Recognition of a helical face of SmpA by a minibinder

A protein surface that mixes hydrocarbon with charge poses a double problem: a partner must cover the nonpolar groups while leaving the charged ones with water or a countercharge. This site on the Escherichia cell envelope protein SmpA was such a surface. One helix displayed alanine, tyrosine and leucine among acidic and basic side chains, and a neighboring loop added a tryptophan and an aspartate. All structures here were predicted, and every statement about binding was inferred from them without any measurement.

Target sequence: MLFSRMMMTGVLSLMLAGCGNLSHVTDEGTTEEVVWPSPEKVKFNHDGTQKGSWPLPEKLRQIKAGMNKDQIYQLAGRPHFAEGMSGVREWDYLFNFTGPEGDYTCQYKILFDRNMDARSFYWKPENCLPEAETAEYRESVPGDILFDFDSWTLTERGRDALSRVAEKFQAGHVVGVKIEGFTDHLGGQAYNRLLSEKRAESVRGWFIARGFRAERIHATGRGYDAPVVFCPDVEGEALKECLRPNRRVEITGQSVR

Starting 63-residue minibinder: MSRRRRSFSEEDYRNIIKRFFKDPEDRKLAEALVKKLMKQDASDDEIAKALIALMKFLEKARR

Backbone model:
Amino acid sequence: MLFSRMMMTGVLSLMLAGCGNLSHVTDEGTTEEVVWPSPEKVKFNHDGTQKGSWPLPEKLRQIKAGMNKDQIYQLAGRPHFAEGMSGVREWDYLFNFTGPEGDYTCQYKILFDRNMDARSFYWKPENCLPEAETAEYRESVPGDILFDFDSWTLTERGRDALSRVAEKFQAGHVVGVKIEGFTDHLGGQAYNRLLSEKRAESVRGWFIARGFRAERIHATGRGYDAPVVFCPDVEGEALKECLRPNRRVEITGQSVR
Amino acid sequence: MSRRRRSFSEEDYRNIIKRFFKDPEDRKLAEALVKKLMKQDASDDEIAKALIALMKFLEKARR
């Protein structure tokens, strides 16, 4: 009696586990206990050169609940373990990454609901996905290059200077832009804040026309809130020349990869 | 340099508004806003920030 029950239970469990899903996947695409495949059972490339794949972390970060298998396939590729037949609701991956301490490997699991939409996601180890890389690009463009006196219409030289900034931002994968207009202290604060606002907006308009997303570009006039030079004993035309570094537009690009 | 809250007169603000607000109705709103803020003893910086906010609001209201 004990032998028969143990053998039948063992055989049934093995046959169910060996044909499709490792974990019990509910109709809602969840499980009470995650079961991981052995890494040794990963499918090799045809030529046997590599276990798993080298995905782009930024593509994996786009994976969200509600995506179908085709959308997941475009982001993560084929599952790396035996995924079974049509209607499989558990996908397993072996992902390789480069980190500060060298290359490392993670397991990733997606569970699908009965409609084949992704619902649950697991990493082994937890938090194995590389952190997003961020960088900040800071550019300062002289106001005298960008605009004529008392104007917020971009000059030809100004557009050329902005083209070089945009090329750096595109090469750096910049997703957000902050534009700040600055003046010298000649004139009143109210006038200079308004002028710098219009100038910052002109630069923003140029970036939008260049293909940057409007909702990710913020422009502000700062007037003379943050001078970079002081000219205490200078008067007249020499003062205007001395204060030139304060007349600028600062453009900060933020990238997340 | 004097620590003044305001250095611009009501006439100075009228000229600033004429420069930065082209629609006559927008100018009326901006002038009314400045007059109200001056009665409240707002600084030039406070008035400038309010004018910028009004300008942005009016631009959005058109589209």

The binder's first helix set Arg19 against target Asp150 and laid Phe20 on the nonpolar patch, while its third helix ran past target Arg193, Leu194 and Glu197. In each round, a script made one or more swaps in the baseline, the best binder up to that point.

Round 1 combined p.Ile16Val, p.Phe20Lys and p.Lys49Gln, and was predicted to weaken binding. Binder Phe20 had rested against target Trp152, Tyr191, Leu194, Leu195 and Lys198; Ile16 had grazed target Tyr191 and Leu194, and Lys49 had leaned on target Arg193. The variant could not be placed reliably and was dropped. Trading an aromatic ring for a cation beside target Lys198 was a plausible cost, although the swaps were not separated.

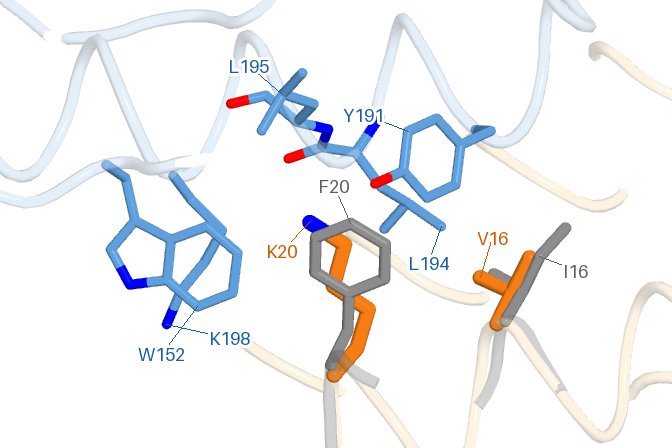
The swaps p.Phe20Lys and p.Ile16Val are overlaid on the earlier pose near target Trp152, Tyr191, Leu194, Leu195 and Lys198, with old side chains gray, new ones orange and target residues blue. Each close-up shows one of several predicted models, with close polar atoms joined by dashes; the text goes by what most predictions agree on, which may be fewer bonds.

In round 2, p.Arg19Lys was computed to be favorable. Like the arginine, the lysine formed a salt bridge with target Asp150, hydrogen-bonded to its backbone and lay against Trp152. A hydrogen bond to target Tyr191 gave way to packing, and binder Met1 gained contact with target His185. The smaller cationic group may have fitted better beside the aromatic rings. Lys19 entered the baseline.

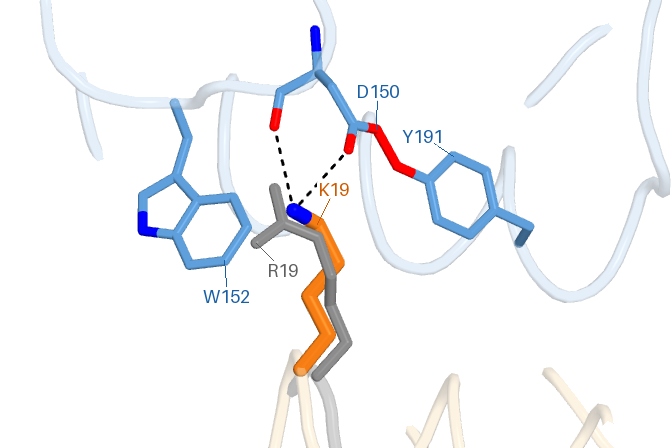
The swap p.Arg19Lys is shown with target Asp150, Trp152 and Tyr191.

Round 3 tried p.Tyr13Phe, which was predicted to weaken binding. Binder Tyr13 had touched target Ala190, and without its hydroxyl no dependable pose emerged. That contact did not explain the loss, since no hydrogen bond to the target had been seen. Tyrosine stayed.

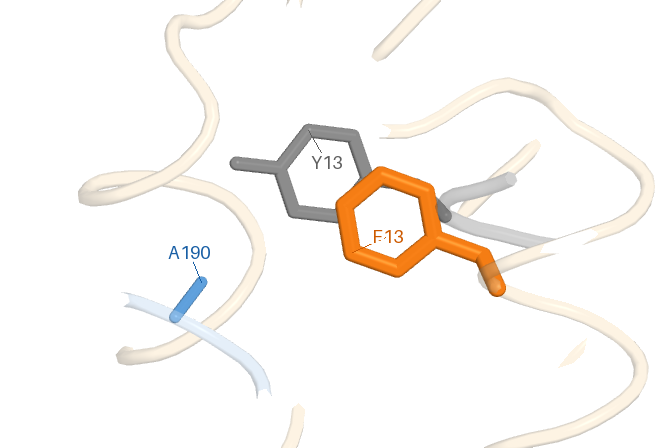
The swap p.Tyr13Phe appears beside target Ala190.

The swap in round 4, p.Phe20Tyr, was computed to be strongly unfavorable. Binder Phe20 had sat among the target's aromatic rings and leucines, and the variant's position was uncertain. An added hydroxyl could have crowded this patch or lost its water without finding a partner. Phenylalanine was retained.

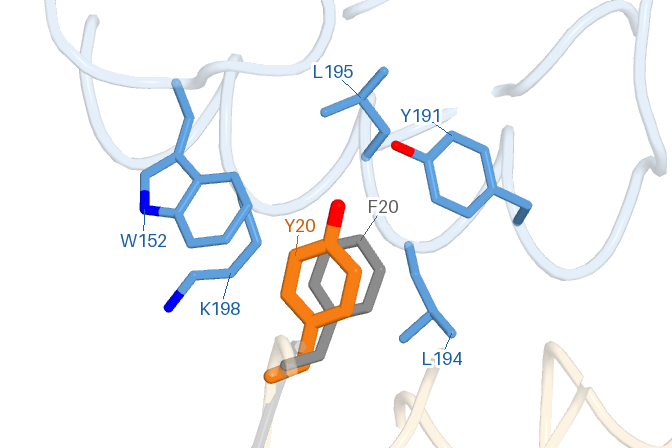
The swap p.Phe20Tyr is superimposed on the earlier pose among target Trp152, Tyr191, Leu194, Leu195 and Lys198.

Round 5 paired p.Phe8Trp with p.Ala48Met, and predicted binding weakened greatly. In the baseline, loop residue Phe8 had covered target Gly188, Ala190 and Tyr191, while Ala48 on the third helix met target Ala190 and Arg193. No trustworthy complex was obtained. Both swaps added bulk where the chains already met, which suggested crowding, but neither could be blamed individually. Both were discarded.

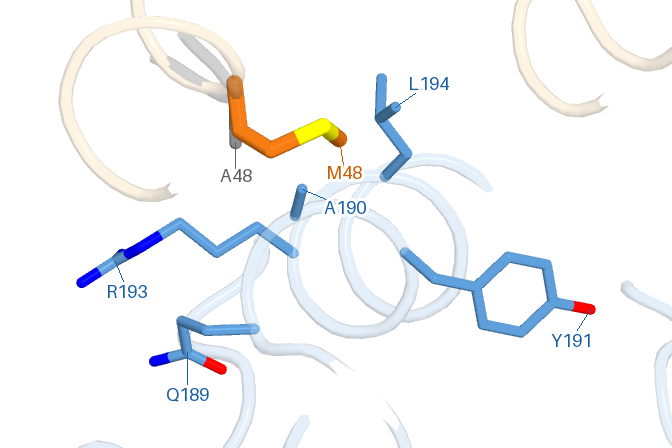
The swap p.Ala48Met is laid onto the earlier pose by target Gln189, Ala190, Tyr191, Arg193 and Leu194.

In round 6, p.Lys56Leu was computed to be unfavorable. Binder Lys56 had formed a salt bridge with target Glu197, which leucine could not supply. The variant had no well-defined pose, but the result suggested that this acidic spot called for a countercharge. The baseline stood.

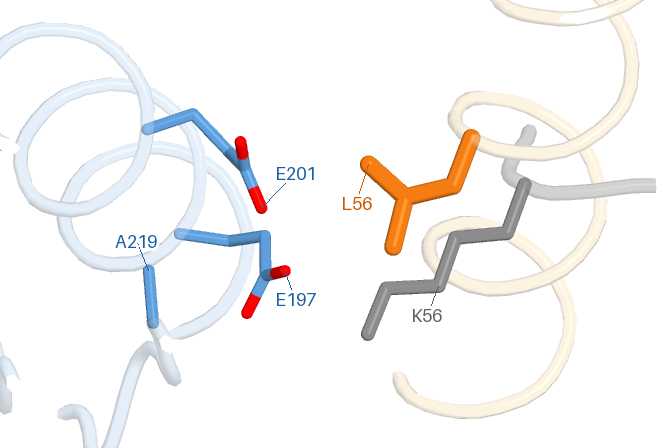
The swap p.Lys56Leu is drawn with target Glu197, Glu201 and Ala219.

Round 7 joined p.Ile16Ser to p.Lys56Leu and was predicted to weaken binding severely. Besides removing the partner of target Glu197, it put a small polar group where binder Ile16 had contacted target Tyr191. Again the placement was unreliable. Because the setback exceeded that of p.Lys56Leu alone, nonpolar bulk at position 16 probably mattered too. Neither swap was kept.

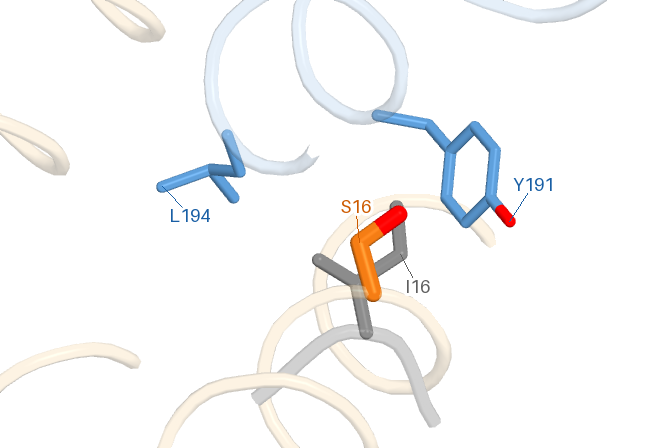
The swap p.Ile16Ser is seen next to target Tyr191 and Leu194.

With p.Phe20Leu in round 8, the computed effect was strongly unfavorable, and no convincing pose remained. Leucine preserved the nonpolar character of binder Phe20 but lacked the broad, flat ring that had reached from target Trp152 to Leu194 and Lys198. Taken with the tyrosine result, this implied a need for the proper shape as well as low polarity. Phe20 remained.

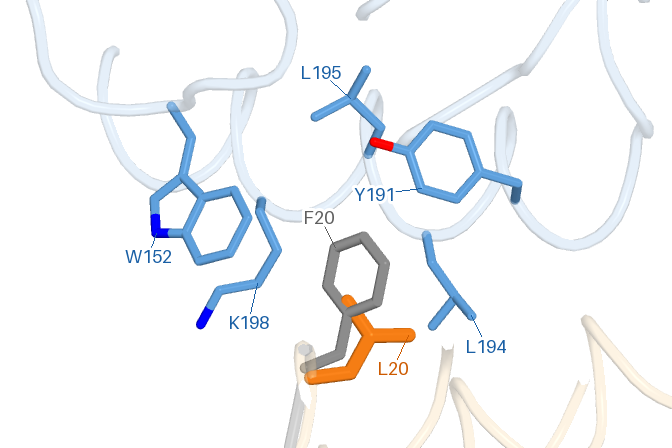
The swap p.Phe20Leu is placed on the earlier pose amid target Trp152, Tyr191, Leu194, Leu195 and Lys198.

Round 9 introduced p.Lys56Arg, which was predicted to strengthen binding. The salt bridge with target Glu197 persisted, while binder Met1 lost its contact with target His185. Arginine's longer reach and planar guanidinium may have engaged the carboxylate better, a reading consistent with the setback from uncharged leucine. Arg56 was carried forward.

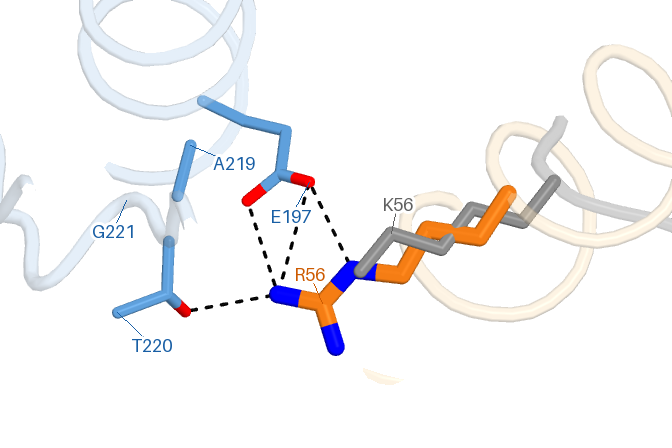
The swap p.Lys56Arg is shown near target Glu197, Ala219, Thr220 and Gly221.

In round 10, p.Lys19Phe and p.Arg63Gln together were computed to be highly unfavorable. Binder Lys19 had engaged both the side chain and the backbone of target Asp150, whereas terminal Arg63 had made no lasting contact. Loss of the lysine's polar interactions seemed the likelier cause, though a double swap with an unresolved pose could not establish it. The pair was set aside.

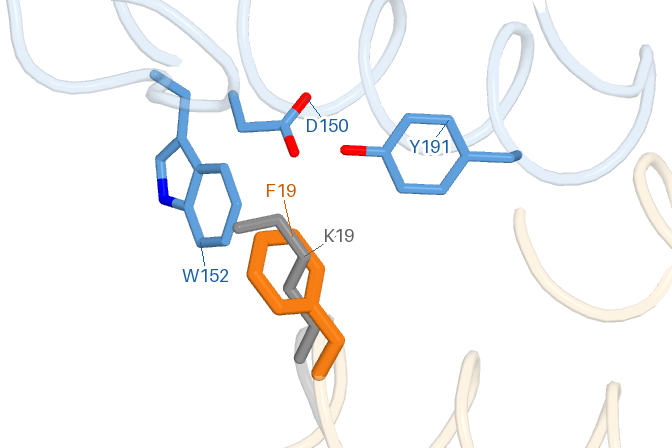
The swap p.Lys19Phe appears with target Asp150, Trp152 and Tyr191.

Round 11 brought together p.Tyr13Phe, p.Glu59Lys and p.Lys60Arg, and predicted binding strengthened. Binder Phe13 touched target Ala190 as tyrosine had, position 60 stayed without a steady partner, and binder Phe8 picked up contact with target Tyr191. At position 59, a salt bridge with target Lys198 became a close approach of two positive charges. These contacts did not readily explain the gain, especially as p.Tyr13Phe alone had been computed to be unfavorable in an earlier baseline. All three swaps were adopted, with none singled out for credit.

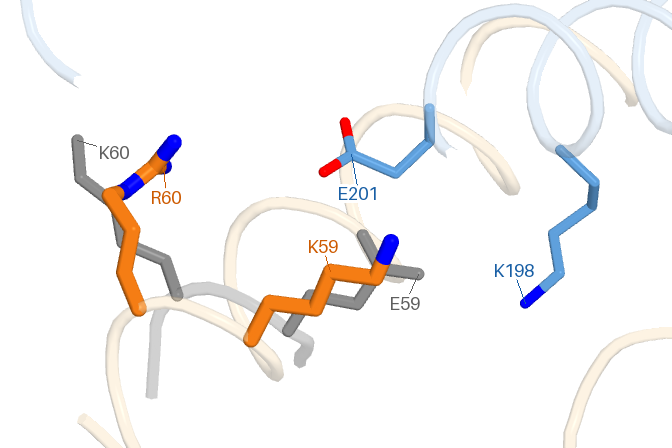
The swaps p.Glu59Lys and p.Lys60Arg are drawn with target Lys198 and Glu201.

Round 12 tested p.Lys19Phe by itself, and it was predicted to weaken binding. The ring lay against target Asp150, Trp152 and Tyr191, but the salt bridge to Asp150 was gone, and binder Phe8 lost touch with target Tyr191. Aromatic packing apparently did not repay the loss of the ion pair, so lysine was kept.

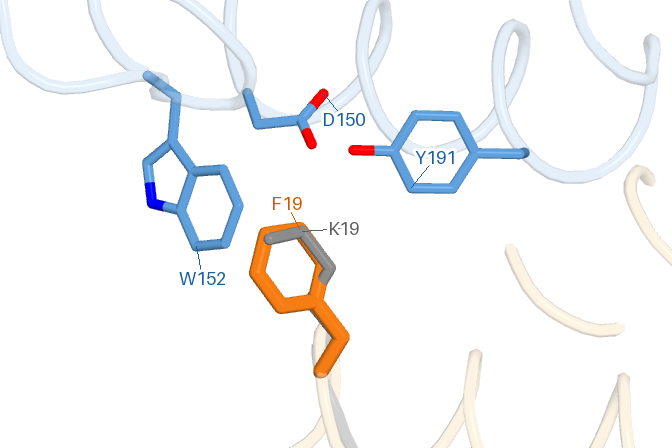
The single swap p.Lys19Phe is shown beside target Asp150, Trp152 and Tyr191.

In round 13, p.Lys19Met was computed to be unfavorable. Methionine reproduced the lysine's packing against target Trp152 and Tyr191 but offered Asp150 no charge, and binder Ile16 slipped out of contact with target Tyr191. Since the two side chains were similar in shape, the comparison pointed to the value of the ammonium group. The baseline was unchanged.

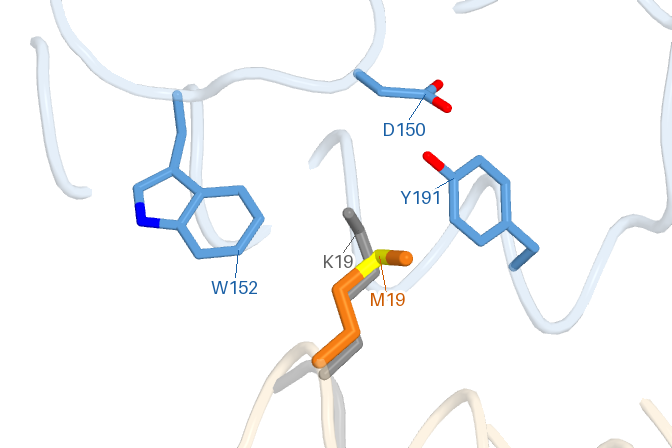
The swap p.Lys19Met is pictured with target Asp150, Trp152 and Tyr191.

Round 14 combined p.Ile16Leu with p.Lys49Ile and was predicted to strengthen binding. Where binder Ile16 had met target Tyr191, leucine also reached Ala190 and Leu194. Binder Ile49 still lay against target Arg193, without the like charge that lysine had brought. Elsewhere, binder Phe8 lost target Tyr191, and binder Lys59 drew near the positive target Arg204. Broader nonpolar cover, relief of repulsion at Arg193, or both could have accounted for the gain. Both swaps joined the baseline.

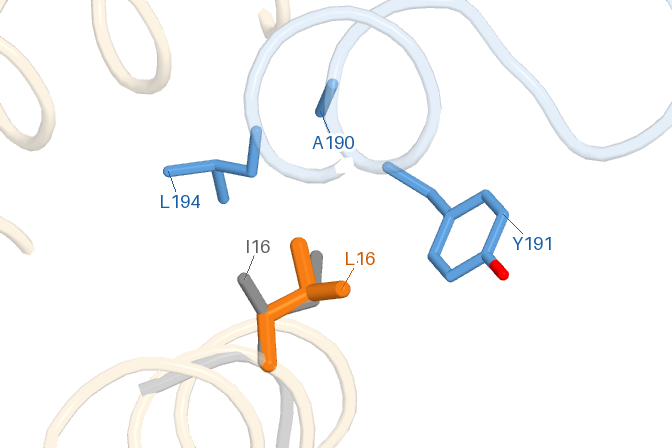
The swap p.Ile16Leu is shown against target Ala190, Tyr191 and Leu194.

In round 15, p.Lys22Asp left predicted binding essentially unchanged. Neither side chain at this binder loop position held a stable contact with the target, which probably explained why reversing the charge mattered so little. The swap was not adopted.

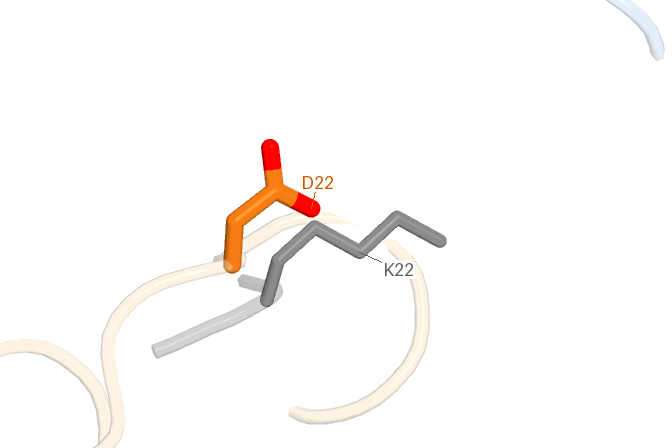
The swap p.Lys22Asp is shown with no target residue near enough to draw.

The best design overall was therefore that of round 14, carrying p.Tyr13Phe, p.Ile16Leu, p.Arg19Lys, p.Lys49Ile, p.Lys56Arg, p.Glu59Lys and p.Lys60Arg. It was computed to be far more favorable than the start, and its interface was predicted with confidence.

Final sequence: MSRRRRSFSEEDFRNLIKKFFKDPEDRKLAEALVKKLMKQDASDDEIAIALIALMRFLKRARR

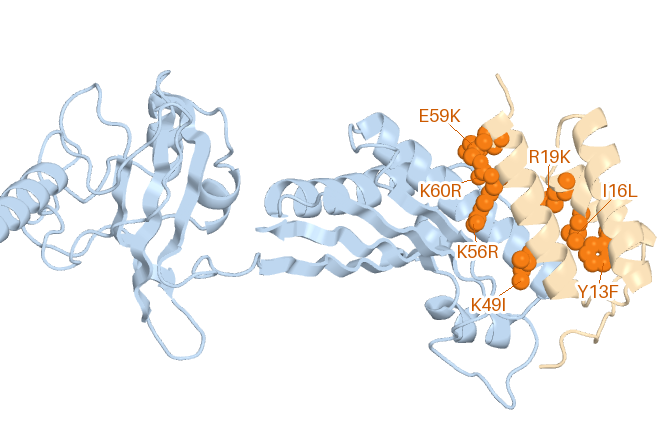
The whole final complex is shown with the target pale blue, the binder pale orange and the side chains that differ from the start as orange spheres.

For this target, the predictions favored a closely fitted nonpolar center flanked by ion pairs. At the center, binder Phe20 covered the patch around target Trp152, Tyr191 and Leu194, with Leu16 beside it. Binder Ala48, Ile49, Leu51 and Ile52 lined the stretch around target Arg193 and Leu194, and binder Phe8 and Phe13 met target Ala190. On the flanks, the predictions preferred lysine at position 19 for target Asp150 and arginine at 56 for target Glu197. Salt bridges also joined binder Asp45 to target Arg193 and binder Lys59 to target Glu201, though neither was tested alone. The predictions disfavored uncharged residues at 19 or 56, a hydroxylated ring or smaller side chain at 20, serine at 16, and enlarging positions 8 and 48 together.